The starting design is an 88-residue minibinder that lays its first helix against a mostly helical face of its target, an Hpt domain-containing protein from Thiospirochaeta perfilievii.

Target sequence: MEIMNISAFLEEMDNDYDDVNMIVTEFSESIKIQLQNMLEQLGRGDFTTLSREAHSIKGGARNVMAPRLESAAENLEFAAKDFNQNNIKKSLNNLSEEFLVFNKFITENLYINH

Starting binder sequence: DEDEEREKEYRKYRKQKIIAIFRIMRLEQKISQINRMIDENNDSSNDSSNDEVIVEILEAFKEELEEELKMIKEELEELKEILEELEE

Structure prediction before any mutation:
């Protein structure tokens, strides 16, 4: 499973590098905030709101063609819908790790000329 | 050629759809952050007059974002319909 299909996403965005860079940067910044929110939601047992955050990340990952990140977010969404606290902790840690992989990948492949 | 023109039109609207999706995601995140700030100020037992002014400012900003969100969600639904027609 690939980190991100950049060539396919660029083609969908009509090879507009400026829009592609803007979207992936904003998506990355959104995920940072959402991970912080989900840690708070886990701590207070708000798994319904946590599931909605994971759902949002899943949709964004699908749209930028990032299947590893999408799969990690989907697992977390399902764990939260199932109210399985141990699986939520595991899935949130995995999503955080996949986000770091994704963020490094876009930095190396989309921001390289910065 | 009709097929090339249709594909060009499809890519144009697909790009706009993707942009709208991420604008919605960003707006929803901003609204969520504002709601947390409102909740924090409403839970305070300190200076209630300052908390009321802060909440009023946050509520006004939130309303502005919710109006923008509604407009972009309507745009997204229109884009989805256009893309479905182009796919046949």
């Amino acid at each position: 499973m690939e980190i991100m299909n950049i060539s396919a996403f660029l083609e969908e965005m009509d090879n507009d590098y400026d829009d592609v860079n803007m979207i992936v940067t904003e998506f990355s910044e959104s995920i940072k905030i959402q991970l912080q929110n989900m840690l708070e939601q886990l701590g207070r047992g708000d798994f319904t709101t946590l599931s909605r955050e994971a759902h949002s990340i899943k949709g964004g990952a699908r749209n930028v063609m990032a299947p590893r990140l999408e799969s990690a977010a989907e697992n977390l969404e399902f764990a939260a819908k199932d109210f399985n606290q141990n699986n939520i902790k595991k899935s949130l840690n995995n999503l955080s790790e996949e986000f770091l992989v994704f963020n490094k990948f876009i930095t190396e492949n989309l921001y390289i000329n910065h | 050629d009709e097929d090339e023109e249709r594909e060009k039109e499809y890519r144009k609207y697909r790009k706009q759809k993707i942009i709208a999706i991420f604008r919605i995601m960003r707006l929803e995140q901003k609204i969520s952050q504002i709601n947390r700030m409102i909740d924090e100020n409403n839970d305070s037992s300190n200076d209630s007059s300052n908390d009321e002014v802060i909440v009023e400012i946050l509520e006004a900003f939130k309303e502005e974002l919710e109006e923008e969100l509604k407009m972009i969600k309507e745009e997204l639904e229109e884009l989805k319909e256009i893309l479905e027609e182009l796919e046949e």

The structures here are models, so every effect on binding is a prediction drawn from them, not a measurement.

The binder's Arg11, Arg14 and Lys15 form salt bridges with an acidic stretch of the target: Glu12, Asp14, Asp16 and Asp19. Next, binder Ile18, Ile19, Ile21, Phe22 and Met25 cover a largely hydrophobic patch that includes target Phe9, Met13, Ile23, Phe27 and Asn63. Farther along, binder Gln29 hydrogen-bonds to target Ser30. Each variant is compared with the template, the best design so far, and all mutations are in the binder.

What are R14G, K15Q and F22I together likely to do to binding?

Prediction: Likely diminish it greatly. No reliable bound arrangement emerges. The variant gives up the charges that paired with target Glu12, Asp16 and Asp19, and the ring that lay against Ile23 and Phe27. Glycine may also loosen the helix, but no single mutation can be blamed.

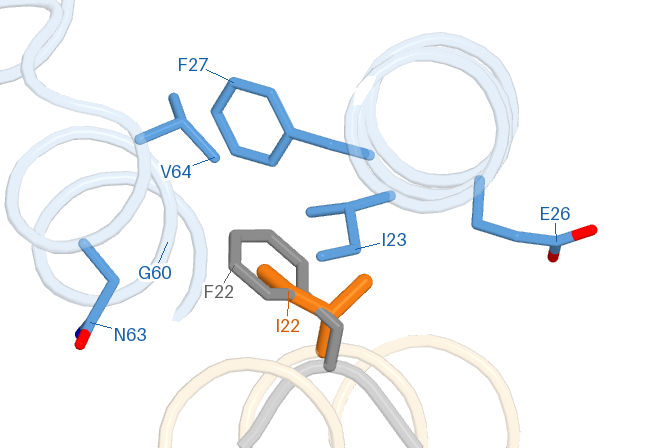
F22I near target Ile23, Phe27 and Asn63, with the old side chain gray, the new one orange and target residues blue. The close-ups each come from a single predicted structure, whose polar contacts are dashed; only those that persist from model to model count as bonds in the text.

What is the net effect on binding when the template takes I18H?

Prediction: A large gain. Histidine keeps isoleucine's contacts with target Phe9, Glu12 and Met13 and adds hydrogen bonds to Glu12 and Asn63, although binder Phe22 loses some packing. A ring that both packs and hydrogen-bonds seems to suit this partly polar site. This variant becomes the template.

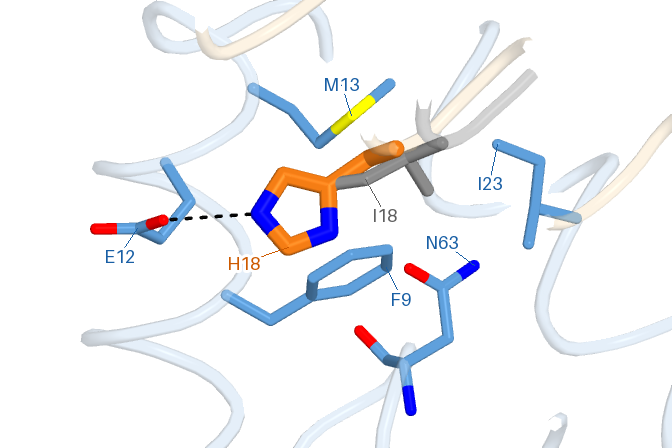
I18H among target Phe9, Glu12, Met13 and Asn63.

Consider H18Y, I19T and Q29Y. Do they raise, lower or preserve binding?

Prediction: They lower it sharply. The binder has no convincing placement. Tyrosine may be too long for the His18 site, threonine offers target Met13 less hydrophobic surface, and the Gln29 amide that bonded to target Ser30 and Gln34 is gone.

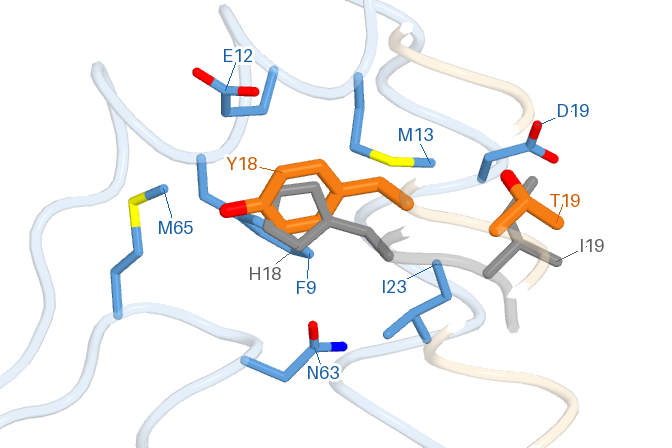
H18Y and I19T near target Phe9, Glu12, Met13 and Asn63.

What are R14D, I21N and R36K likely to do?

Prediction: Likely weaken binding severely. The modelled placement is uncertain. Aspartate puts a negative charge where arginine paired with target Glu12, a plausible source of repulsion. Ile21 had also rested against target Asn63, while Arg36 only grazed Asn37.

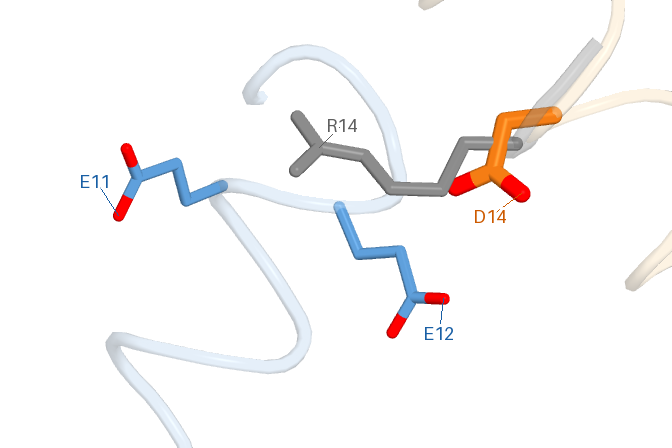
R14D beside target Glu11 and Glu12.

What is the net effect of I21V?

Prediction: Essentially none. Valine rests against target Asn63 as isoleucine does, so the extra carbon appears dispensable. The template keeps Ile21.

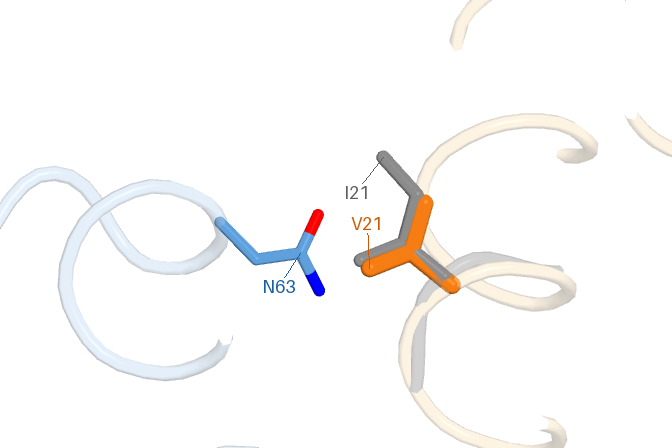
I21V beside target Asn63.

Consider Q29A. Does it raise, lower or preserve binding?

Prediction: It lowers it. Alanine still touches target Gln34, but its methyl group cannot hydrogen-bond to that residue or to Ser30. New contacts elsewhere, including binder Glu28 with target Ser56, apparently fail to compensate.

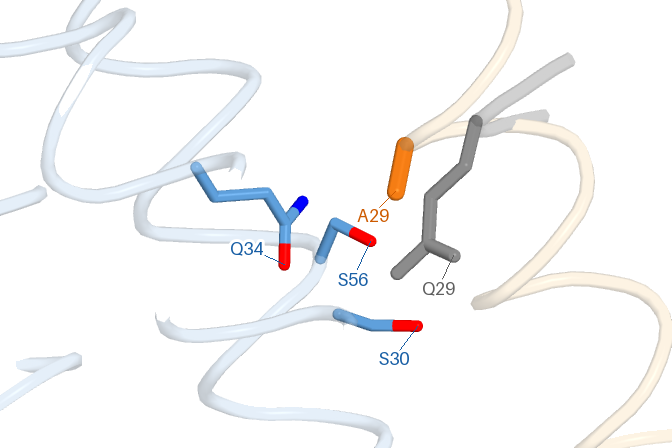
Q29A with target Ser30, Gln34 and Ser56.

What are H18K, Q29G and R36N likely to do to binding?

Prediction: Likely diminish it greatly. Lys18 forms a salt bridge with target Glu12 and still bonds to Asn63, but loses Phe9, and binder Arg14 loses its own bridge to Glu12. Gly29 gives up Ser30 and Gln34 for a backbone bond to target Asn37, while Asn36 bonds to target Glu40. The new salt bridge may merely displace the old one.

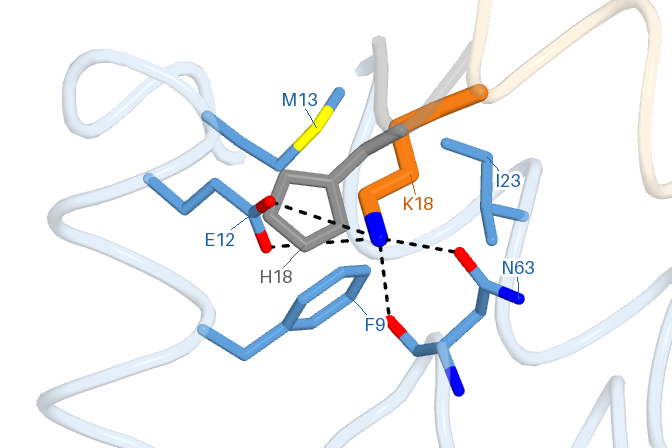
H18K among target Phe9, Glu12, Met13 and Asn63.

What is the net effect of R11K, I19F and F22I?

Prediction: A net gain. Where Ile19 touched only target Met13, Phe19 also reaches target Asp19, Met22 and Ile23. Ile22 sits against target Ile23, Glu26 and Phe27, while Lys11 lacks arginine's salt bridge to Asp14. Relocating the aromatic ring may fill the patch better, though the mutations are not tested separately. All three enter the template, in which Gln29 no longer bonds to target Ser30.

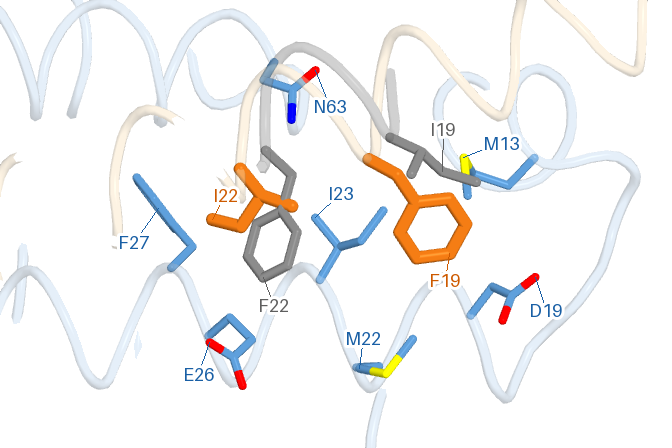
F22I and I19F against target Met13, Met22, Ile23 and Phe27.

Consider D39N. Does it raise, lower or preserve binding?

Prediction: It roughly preserves it. Neither side chain makes lasting contact with the target, which probably explains why the charge matters little. Asp39 stays.

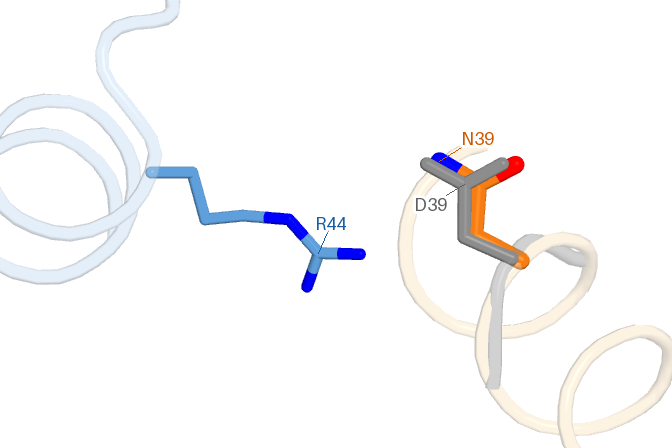
D39N with target Arg44.

What is R26S likely to do?

Prediction: Likely diminish binding. Arginine lies along target Glu26 and Ser30 and forms a salt bridge with the glutamate. Serine manages only a hydrogen bond to it, suggesting that length, positive charge or both matter here.

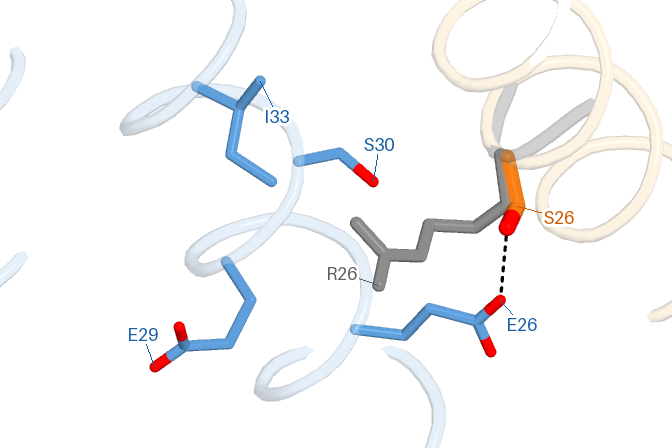
R26S near target Glu26 and Ser30.

What is the net effect of S32A?

Prediction: No appreciable effect. Serine's hydrogen bond to target Glu53 disappears, and alanine only brushes Asn37 and Glu53. That bond seems to be worth little, perhaps because water can replace it. Ser32 stays.

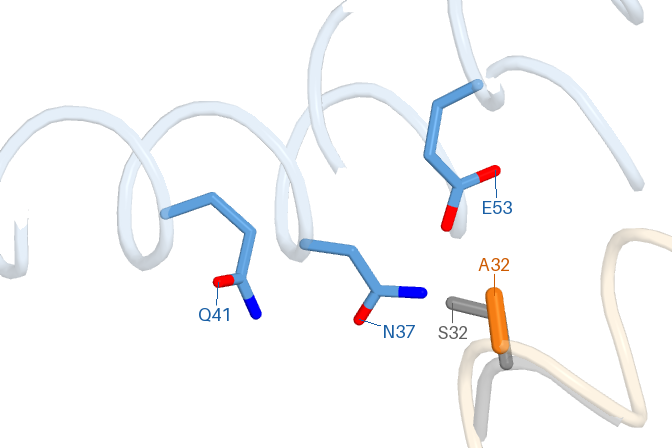
S32A near target Asn37 and Glu53.

Consider I21V on the present template. Does it raise, lower or preserve binding?

Prediction: It roughly preserves it. Valine again contacts target Asn63, and binder His18 regains a hydrogen bond to that residue's backbone without evident benefit. Ile21 stays.

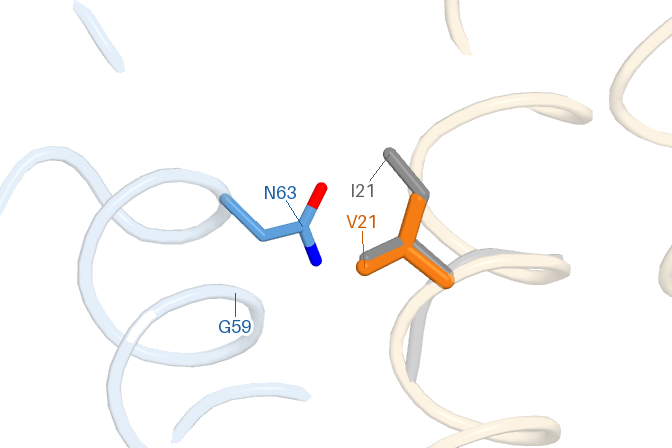
I21V near target Gly59 and Asn63.

What are K11Y, I21Y and R26E likely to do to binding?

Prediction: Likely diminish it drastically. No dependable complex emerges. Lys11 hardly met target Asp14, but a tyrosine at 21 may crowd target Asn63, and glutamate at 26 would face the like-charged target Glu26.

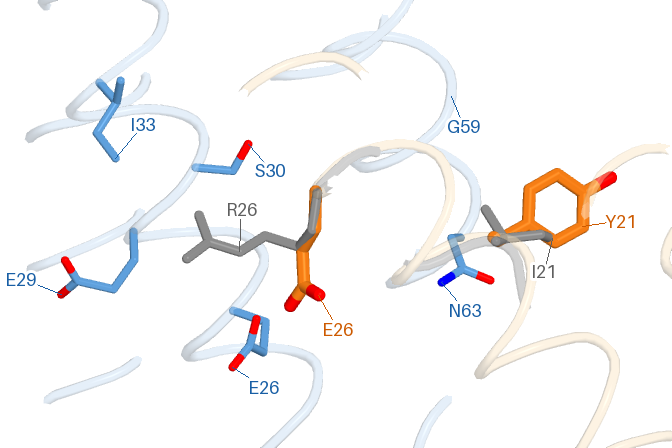
I21Y and R26E overlaid on the template's pose, near target Glu26, Ser30 and Asn63.

What is the net effect of R36M?

Prediction: Little or none. Methionine gives up the hydrogen bond to target Asn37 and the salt bridge to Glu40, yet lies against both. At this edge of the interface, packing seems an adequate substitute. Arg36 stays.

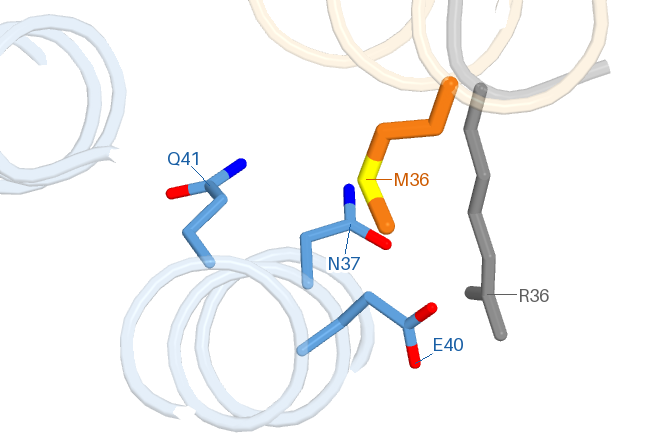
R36M beside target Asn37 and Glu40.

Consider F19I, R26H and Q29H. Do they raise, lower or preserve binding?

Prediction: They lower it greatly. Of phenylalanine's partners, Ile19 keeps only target Ile23. His26 loses the bridge to target Glu26 and just skims Ser30, while His29 touches target Ile33 and Gln34 as glutamine does. The contacts point toward positions 19 and 26 without separating them.

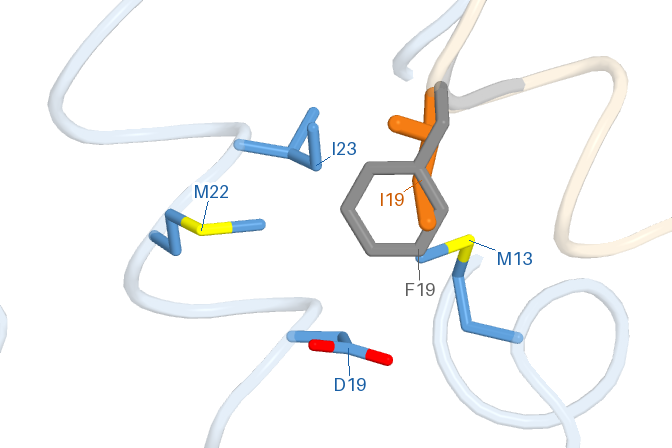
F19I near target Met13, Asp19, Met22 and Ile23.

What are H18T, F19M and R36Y likely to do?

Prediction: Likely weaken binding severely. Thr18 retains target Phe9 and Met13 but loses the bonds to Glu12 and Asn63. Met19 reaches only target Ile23, and Tyr36 touches Glu40 without a salt bridge. Losing both central rings is a plausible cause.

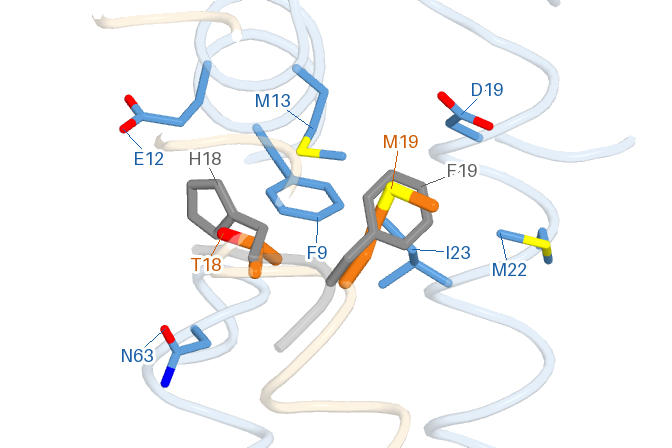
H18T and F19M near target Phe9, Met13, Ile23 and Asn63.

What is the net effect of Q29H, S32D and R36M?

Prediction: A large loss. His29 adds a hydrogen bond to target Ser30, and Met36 keeps only Asn37. Asp32 pairs with target Arg52 but sits close to the negatively charged Glu53. Since R36M alone is tolerated, that repulsion is a suspect, though His29 or the combination could be responsible.

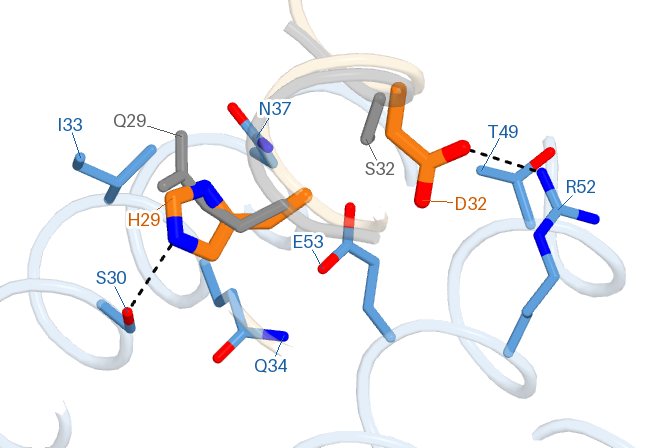
Q29H and S32D near target Ser30, Gln34, Arg52 and Glu53.

Consider R14Y, I22W and E28S. Do they raise, lower or preserve binding?

Prediction: They lower it sharply. The model finds no trustworthy placement. Arg14's bridge to target Glu12 is forfeited, as is the Glu28 side chain that bonded to target Ser56, and tryptophan may be too bulky beside binder Phe19.

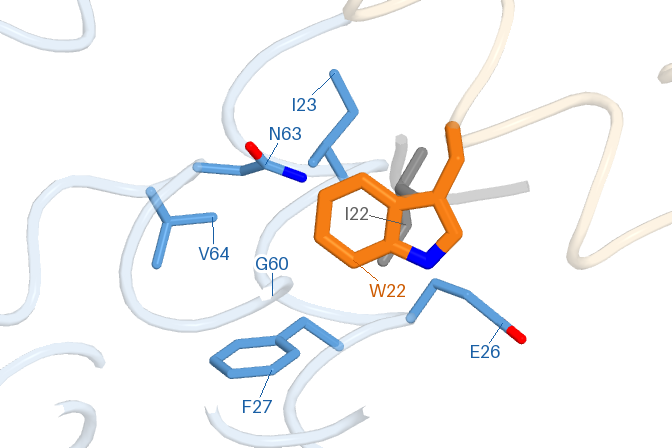
I22W near target Ile23, Glu26 and Phe27.

The best design overall carries I18H together with R11K, I19F and F22I. It has a confidently modelled interface and is predicted to bind far better than the start.

Final binder sequence: DEDEEREKEYKKYRKQKHFAIIRIMRLEQKISQINRMIDENNDSSNDSSNDEVIVEILEAFKEELEEELKMIKEELEELKEILEELEE

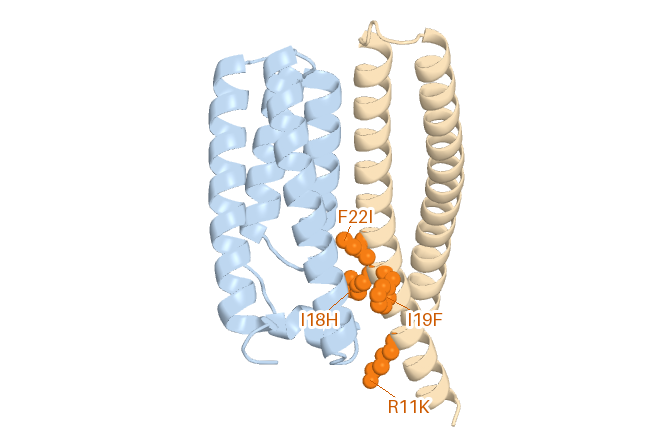
The final complex, with the target pale blue, the binder pale orange and side chains that differ from the start as orange spheres.

So what does this target want? The predictions favor a helix with histidine at binder position 18, packing against target Phe9 and Met13 while hydrogen-bonding to Glu12 and Asn63. They favor an aromatic ring at 19 paired with isoleucine at 22, and Met25 continues that hydrophobic surface over target Phe27. Around this core they favor arginine at 26 facing target Glu26, glutamine over alanine at 29 and, on evidence only from combined mutations, positive charges at 14 and 15.

There is latitude for valine at 21, alanine at 32, methionine at 36 and asparagine at 39. The predictions argue against trimming 26 or 29 to a small side chain. More tentatively, they discourage replacing His18 or Phe19, placing tyrosine at 21 or tryptophan at 22, and putting acids at 14, 26 or 32, where they would face the target's own glutamates.